The target is Ribonuclease VapC.

Target sequence: MTVLIAGTSGLFSLFDADAPEHAACRKAVADASHLVVSPLVLAELDYLLSTRVGPQAAHAALGHVRDRAAVRRYAVPEIEPHLSAALVTMRRYPQIGLTDTMNVVMAAEYHTDAILTLDRRHFRMVRPLTGHTAFRLWPDDCQ

Starting binder sequence: DKERLKRRLRELIRRLFKKIGYSDSDKEINVLIGFARMEDNDEGLKKRLREMFSDKKPDDDTLEELKKILKAFVEV

The predicted pose of the binder on its target:
Amino acid sequence: MTVLIAGTSGLFSLFDADAPEHAACRKAVADASHLVVSPLVLAELDYLLSTRVGPQAAHAALGHVRDRAAVRRYAVPEIEPHLSAALVTMRRYPQIGLTDTMNVVMAAEYHTDAILTLDRRHFRMVRPLTGHTAFRLWPDDCQ
Amino acid sequence: DKERLKRRLRELIRRLFKKIGYSDSDKEINVLIGFARMEDNDEGLKKRLREMFSDKKPDDDTLEELKKILKAFVEV
């Protein structure tokens, strides 16, 4: 089973039943060994849910992440140990921002090439920091 | 048919939103349906509902009714 790194767009689609990729994102998370949700992704999720839906929806989504992390179905790792690798990676790929960069670093730390994201263009341009050839962008690349 | 049943269930959710004093928003209904599909069990779903409506504090009977409607929706 694969460790899956949560991208903001994919995670948002889990919480929005009207999203076209909602069912596929749910299946991707169900098929993963666990989901890694960086604190930077949580901040972006909070912003998107608060602005597009309402602040109580963002609160409920954070509660869901907290509860899944308590049973180790999700992981919410510290980002400080990864800031140097993130900065190096951002200099190599200036077209991606810190949140996406941290997910690239997290993929290396968890020895995975799988990212839950709908931002295909950005991640198709970036190579994994490990020996993997390319990122698998779930749900599109689910095997 | 399934689409008629889904529209009926959305209308029931909207009626409960009005009873709670919550805004009638399709976006919020979509997030509630998302939680109903994501949560492993009834207790988890009720937790999300309490968090979603924390500023209105609906009684347990209202939350239970909303939970039942949401579970019916995800079965369609």
């Amino acid at each position: 089973m694969t460790v899956l790194i949560a991208g903001t767009s994919g995670l948002f689609s889990l919480f929005d039943a009207d999203a076209p990729e909602h069912a596929a994102c749910r299946k991707a998370v169900a098929d993963a060994s666990h989901l890694v949700v960086s604190p930077l992704v949580l901040a972006e999720l909070d912003y998107l849910l608060s602005t597009r839906v309402g602040p109580q929806a963002a609160h409920a989504a954070l509660g869901h992440v907290r509860d899944r992390a308590a049973v180790r179905r999700y992981a919410v790792p510290e980002i400080e140990p990864h800031l140097s690798a993130a900065l190096v990676t951002m200099r190599r790929y200036p077209q991606i921002g810190l949140t996406d960069t941290m997910n690239v670093v997290m993929a290396a730390e968890y020895h995975t090439d799988a990212i839950l994201t709908l931002d295909r263009r950005h991640f198709r341009m970036v190579r994994p920091l490990t020996g993997h050839t390319a990122f698998r962008l779930w749900p599109d690349d689910c095997q | 048919d399934k689409e008629r049943l889904k529209r009926r269930l959305r209308e029931l959710i909207r009626r409960l939103f009005k009873k709670i004093g919550y805004s009638d928003s399709d976006k919020e209904i979509n997030v509630l349906i998302g939680f109903a599909r994501m949560e492993d069990n009834d207790e988890g779903l009720k937790k999300r509902l309490r968090e979603m409506f924390s500023d209105k504090k609906p009684d347990d009977d209202t939350l239970e009714e909303l939970k039942k409607i949401l579970k019916a929706f995800v079965e369609v």

All structures and outcomes here come from prediction, and none has been measured.

## Design 1: R48→S

What happens when R48→S puts a small polar residue in the binder's third helix?

Result: The predicted effect is strongly negative, so the starting binder remains the parent sequence, the best design so far. R48 lies against the target's A60, G63 and H64 and forms a salt bridge with D67, despite the positive R66 nearby. With serine, the binder cannot be placed reliably, probably because it loses both reach and charge.

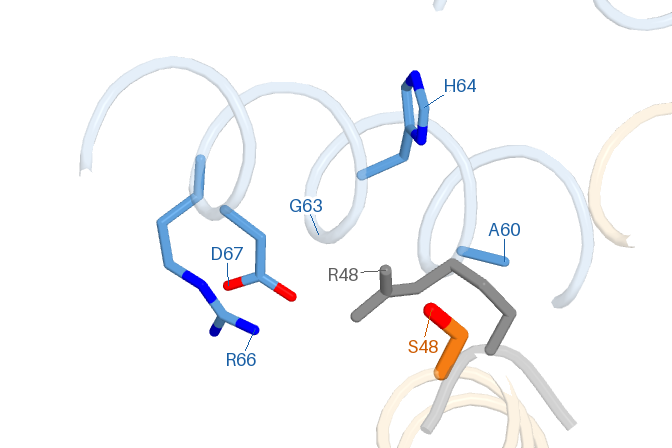
R48→S near the target's A60, G63, H64, R66 and D67, with the old side chain gray, the new one orange and target residues blue. Each close-up shows one of several predicted models, with close polar atoms joined by dashes; only those that persist from model to model count as bonds in the text.

## Design 2: G34→L and M38→V

How does the binder's second helix take G34→L together with M38→V?

Result: This design is far inferior by the score, and its position on the target is uncertain. In the parent sequence, G34 only grazes the target's L14, F15, A17 and H22, while M38 rests against L14, R26 and H64. Leucine may crowd one site, or valine may fall short at the other.

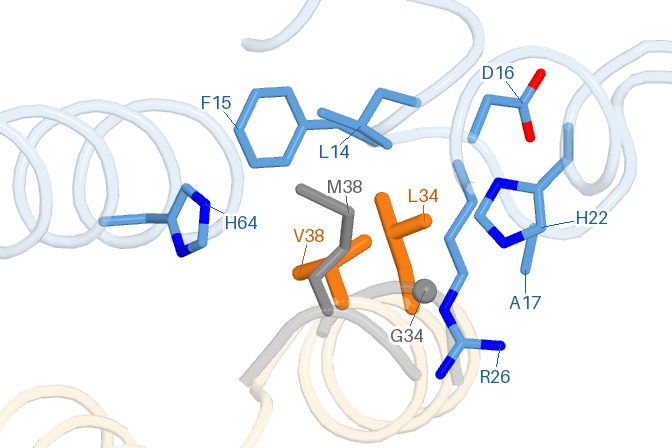
G34→L and M38→V near the target's L14, F15, A17, H22, R26 and H64.

## Design 3: K27→Q and R37→K

What follows from K27→Q and R37→K, both in the binder's second helix?

Result: The predicted effect is sharply negative, with no dependable binding mode. K27 had hydrogen-bonded to the backbone of the target's R52 and leaned on V53, while R37 lay against H22 and R26. The first edit removes a charge and the second reshapes one, and either could be responsible.

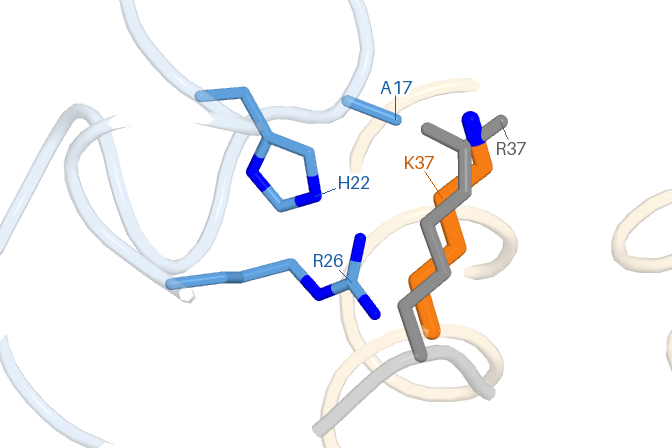
R37→K beside the target's A17, H22 and R26.

## Design 4: Y22→L and K47→R

Does it matter if the binder takes Y22→L in a loop and K47→R in its third helix?

Result: The predicted effect is about neutral, and the parent sequence stays. Like lysine, R47 forms a salt bridge with the target's D67, so either positive residue seems to serve. The binder's Y22 only brushed the target's Q56, and leucine makes no lasting contact. The binder's D55 also leaves Q56.

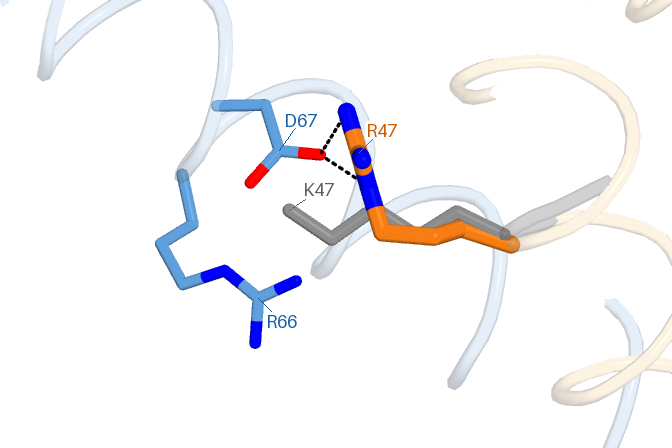
K47→R beside the target's R66 and D67.

## Design 5: M38→L

What does M38→L do on its own in the binder's second helix?

Result: The design is superior by the score and becomes the parent sequence. Leucine keeps methionine's contacts with the target's L14, R26 and H64, along with the backbone hydrogen bond to R68, and it also reaches F15. Its branched, less flexible side chain probably fits this partly hydrophobic patch more snugly.

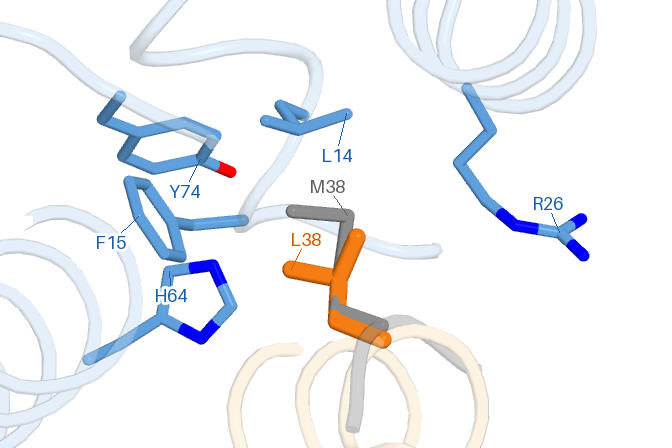
M38→L among the target's L14, F15, R26, H64 and Y74.

## Design 6: F35→L and D55→S

How does the binder fare with F35→L in its second helix and D55→S in a loop?

Result: The predicted effect is positive, and both edits carry forward. L35 still meets the target's F15 and A60 but trades A61 for H64. S55 gives up a faint contact with Q56.

Elsewhere, the binder's V31 reaches A57, R37 hydrogen-bonds to H22 and M52 meets Q56. Meanwhile, the binder's K27 loses its hydrogen bond to R52, and R48 and E51 leave A60. The smaller leucine may let the helix settle differently, though its share cannot be separated from that of D55→S.

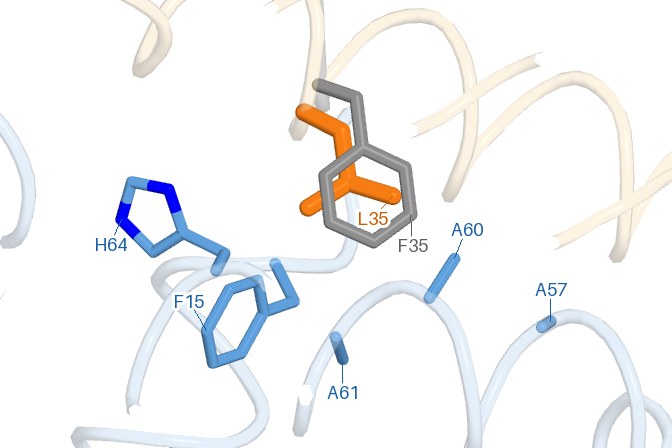
F35→L among the target's F15, A57, A60, A61 and H64.

## Design 7: E28→V and R48→E

What comes of pairing E28→V in the binder's second helix with R48→E in its third?

Result: The design is much inferior by the score. V28 touches the target's V53 just as glutamate did. E48, however, loses the contact with H64 and replaces the salt bridge to D67 with two negative charges close together. That repulsion is the likelier cause.

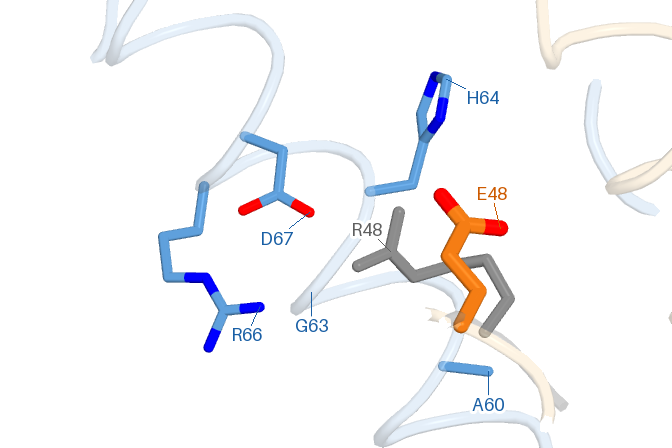
R48→E near the target's A60, G63, H64, R66 and D67.

## Design 8: R48→K

How does lysine compare with arginine when the binder's only edit is R48→K?

Result: The predicted effect is negative. K48 keeps the salt bridge to the target's D67 and the contact with H64, and even touches G63, so the contacts do not explain the drop. Arginine's broad, flat guanidinium group may suit this surface better than lysine's compact amine.

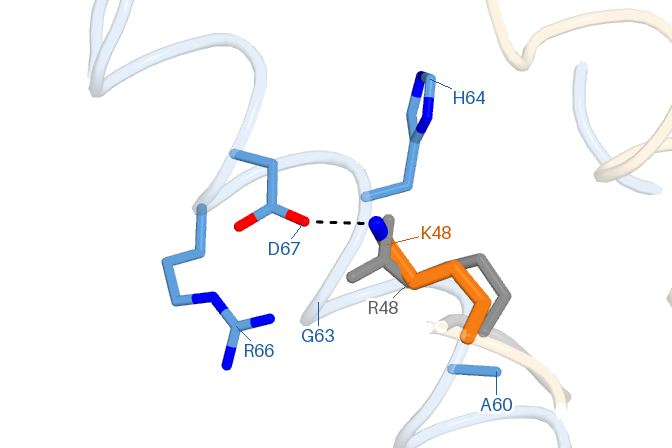
R48→K near the target's A60, G63, H64, R66 and D67.

## Design 9: G34→A, R37→E and L66→I

What is the combined effect of G34→A and R37→E in the binder's second helix and L66→I in its fourth?

Result: This design is superior by the score and is the new parent sequence. R37 had placed a positive charge beside the target's R26. E37 makes a salt bridge there instead and keeps the hydrogen bond to H22. A34 sits against F15, which glycine only skimmed, and alanine generally favors a helix.

Position 66 of the binder stays off the target, while its E51 and M52 regain contact with the target's A60 and A57, respectively. Charge matching and a closer fit are both plausible, but no edit is tested alone.

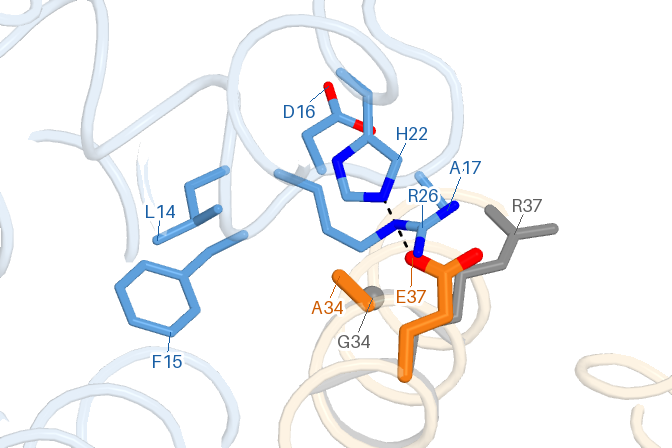
R37→E and G34→A near the target's L14, F15, A17, H22 and R26.

## Design 10: N30→D, A34→K and R48→N

Where do N30→D, A34→K and R48→N together leave the binder?

Result: The predicted effect is heavily negative, and no trustworthy complex emerges. N30 had touched the target's D18 and shared a backbone hydrogen bond with A17, so aspartate could bring like charges together. K34 puts a long, charged side chain where alanine met F15, and N48 cannot form a salt bridge with D67. Any of these could contribute.

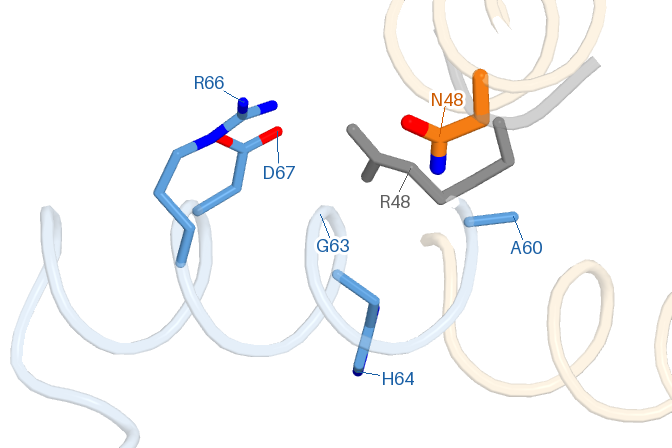
R48→N, laid onto the parent sequence's pose, near the target's A60, G63, H64, R66 and D67.

## Design 11: L38→S, E39→L and M52→F

How does the binder respond to L38→S, E39→L in the adjoining loop, and M52→F in its third helix?

Result: By the score, it is far inferior. S38 hydrogen-bonds to the target's H64 but abandons L14 and F15. L39 cannot make glutamate's hydrogen bond to H64 and hardly reaches it. F52 keeps methionine's contacts with Q56 and A57.

The binder's D40 also loses its salt bridge to R68, and its R48 leaves G63 and H64. The pattern suggests a loosening around the end of the second helix.

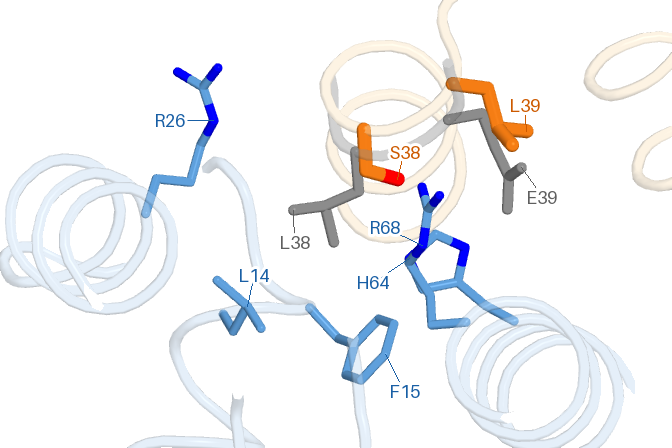
L38→S and E39→L near the target's L14, F15, R26, H64 and R68.

## Design 12: I33→V and R48→K

What happens when I33→V in the binder's second helix accompanies R48→K?

Result: The predicted effect is strongly negative. V33 still touches the target's A17. K48 retains H64 and the D67 salt bridge but loses A60 and G63. The binder's E51 also leaves A60, while its Y22 meets Q56. Thinner contact along this target helix may account for part of the decline.

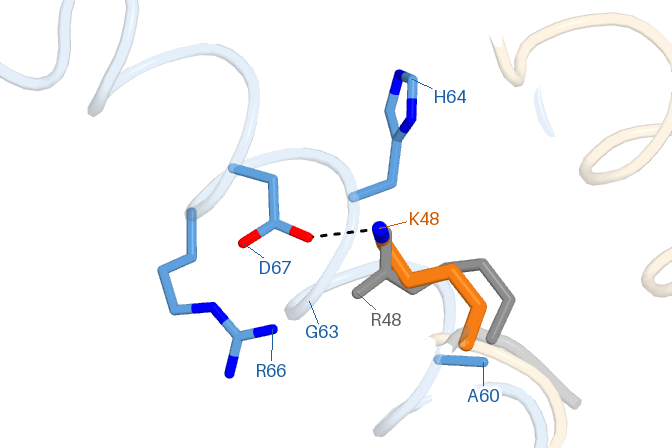
R48→K beside the target's A60, G63, H64, R66 and D67.

## Design 13: I20→L and R48→K

And if R48→K comes with I20→L in the binder's first helix?

Result: The design is inferior by the score. Neither residue at position 20 makes sustained contact with the target. K48 lies against the target's G63, H64 and D67 and keeps the salt bridge, but both it and the binder's E51 lose A60. The binder's Y22 again reaches Q56.

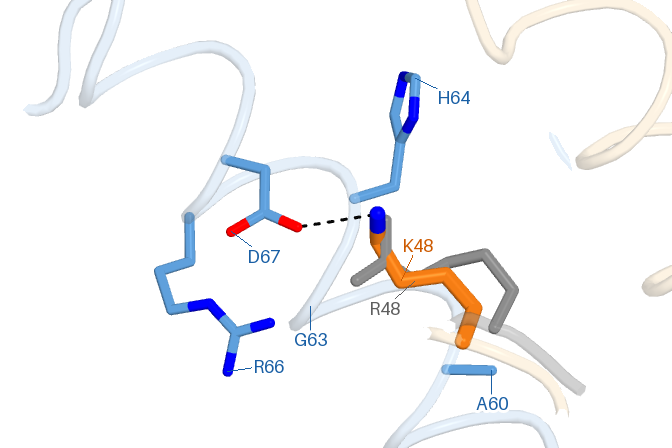
R48→K alongside the target's A60, G63, H64, R66 and D67.

## Design 14: A34→T, L38→Y and M52→D

What do A34→T, L38→Y and M52→D do to the binder's fit?

Result: The predicted effect is large and negative. Y38 keeps leucine's contacts, reaches the target's R26 and hydrogen-bonds to the backbone of L14. T34 still meets F15, but D52 loses Q56 and A57 and only skims A60.

The binder's N30 exchanges its backbone bond to A17 for a hydrogen bond to D18, and E39 loses its bond to H64. New contacts from the binder's Y22 to Q56 and V31 to F15 do not compensate. The bulkier residues may displace the second helix, or aspartate may suit position 52 poorly.

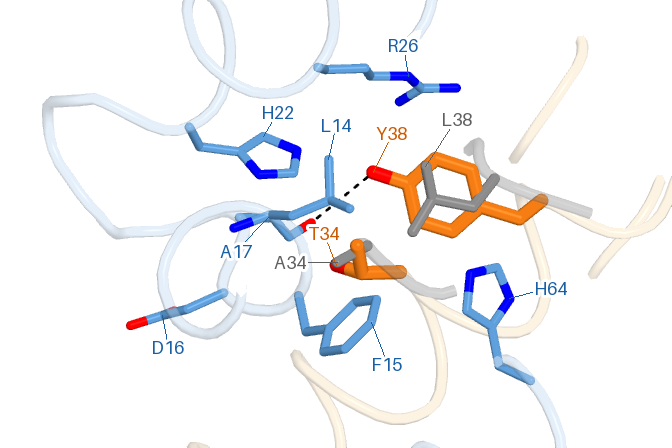
L38→Y and A34→T near the target's L14, F15, A17, H22, R26 and H64.

## Design 15: R48→K

How does R48→K alone perform in the current parent sequence?

Result: It is inferior by the score. Lysine keeps the target's G63, H64 and D67, while the binder's positions 48 and 51 both lose A60. Since design 13 fares similarly, I20→L seems to matter little. The steeper fall in design 12 suggests that I33→V adds a cost, though valine's retained contact with A17 does not show why.

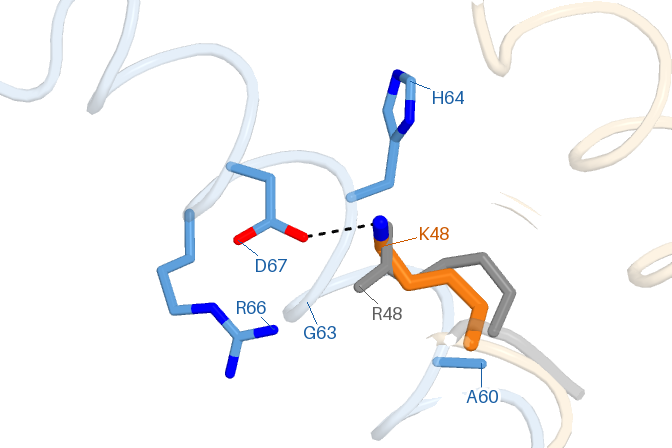
R48→K with the target's A60, G63, H64, R66 and D67.

## Design 16: N30→F and E39→D

What results from N30→F in the binder's second helix and E39→D in the following loop?

Result: The predicted effect is severely negative, and the binder's placement becomes unreliable. Phenylalanine may be too bulky where N30 met the target's A17 and D18. Aspartate keeps the charge of E39 but may be too short to hydrogen-bond to H64.

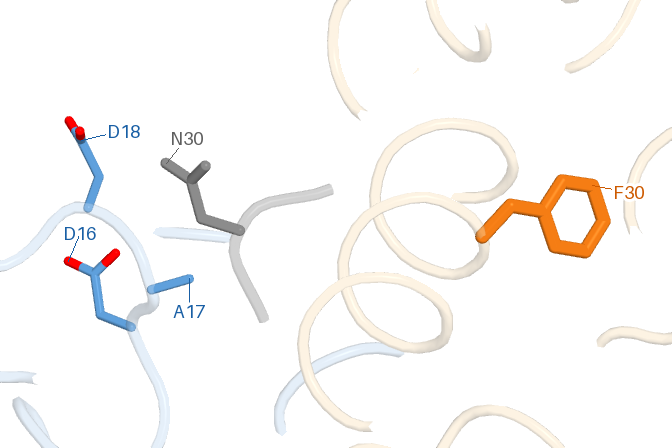
N30→F, laid onto the parent sequence's pose, beside the target's D16, A17 and D18.

## Design 17: E28→M, E51→T and K68→D

How do E28→M, E51→T and K68→D, in the binder's second, third and fourth helices, play out?

Result: The predicted effect is positive, and this becomes the parent sequence. T51 gives up glutamate's salt bridge to the target's R66, keeps A60 and adds H59. Nearby, the binder's R48 gains a hydrogen bond to the backbone of G63, while its M52 leaves Q56.

M28 only grazes V53, and the binder's position 68 stays clear of the target. Compact threonine may let the third helix sit closer, but the gain belongs to the edits as a group.

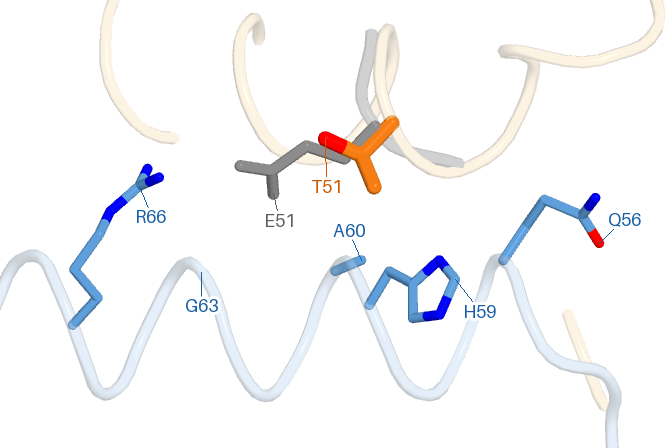
E51→T near the target's Q56, H59, A60, G63 and R66.

## Design 18: K27→I, D40→S and K47→L

What if K27→I, D40→S and K47→L replace charged binder residues with neutral ones?

Result: The design is far inferior by the score, with no convincing arrangement on the target. In the parent sequence, K27 again hydrogen-bonds to the backbone of the target's R52, D40 forms salt bridges with R68 and R73, and K47 pairs with D67. Losing these polar anchors together probably explains the outcome.

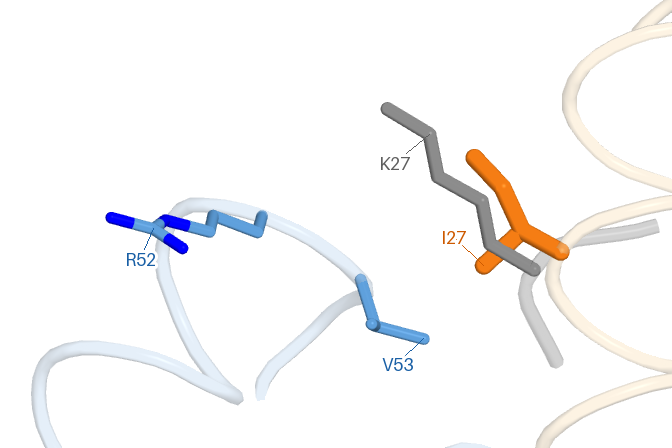
K27→I, laid onto the parent sequence's pose, beside the target's R52 and V53.

## Design 19: R48→Q

What does the binder make of R48→Q, a neutral but fairly long replacement?

Result: The predicted effect is negative. Q48 touches the target's G63 and hydrogen-bonds to D67, but loses the salt bridge, the bond to G63's backbone and the contacts with A60 and H64. The binder's K47 now lies near the like-charged R66, and its M52 regains Q56. Glutamine seems to do only part of arginine's job.

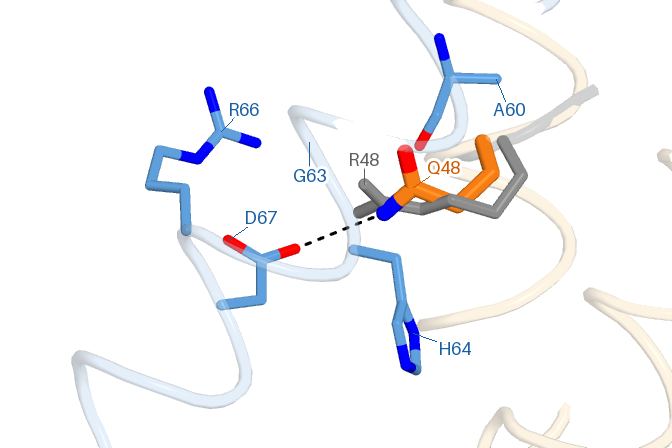
R48→Q near the target's A60, G63, H64, R66 and D67.

## What the predictions favor

Design 17 is the best overall, far superior to the start by the score and with a confidently modelled interface. It carries E28→M, G34→A, F35→L, R37→E, M38→L, E51→T, D55→S, L66→I and K68→D.

Final binder sequence: DKERLKRRLRELIRRLFKKIGYSDSDKMINVLIALAELEDNDEGLKKRLRTMFSSKKPDDDTLEEIKDILKAFVEV

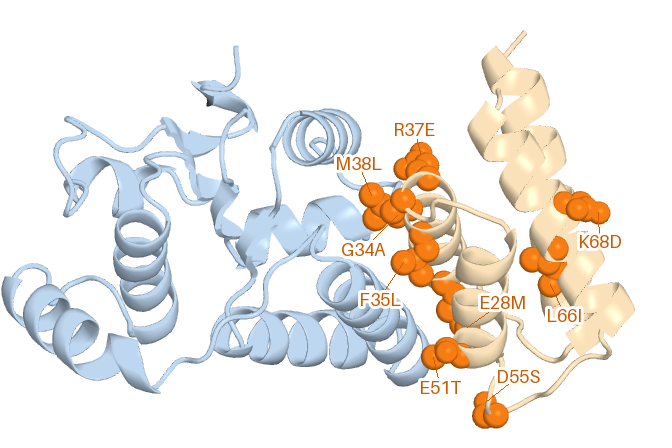
The final complex, with the target pale blue, the binder pale orange and side chains that differ from the start shown as orange spheres.

The predictions favor compact hydrophobic residues on the binder's second helix, facing the target's L14, F15 and H64. Leucine at 38 has the clearest support, while L35 and A34 arrive with other edits. The binder's V31 and M52 cover the target's A57, I33 meets A17, and T51 rests against H59 and A60.

Around this core, they favor matched charges and hydrogen bonds. Arginine at binder position 48 beats every replacement tried, probably because it combines a salt bridge to the target's D67 with broad contact along A60, G63 and H64. Position 47 appears to accept lysine or arginine opposite D67. The binder's E37 and D40 complement the target's R26, R68 and R73, while K27, N30 and E39 supply hydrogen bonds to R52, A17 and H64, respectively.

The firmest thing to avoid is replacing the binder's R48, even with lysine. Combined edits also argue, less conclusively, against residues larger than alanine at 34, small or aromatic residues at 38, a shorter side chain at 33, and disturbing the polar anchors at 27, 30, 39 and 40.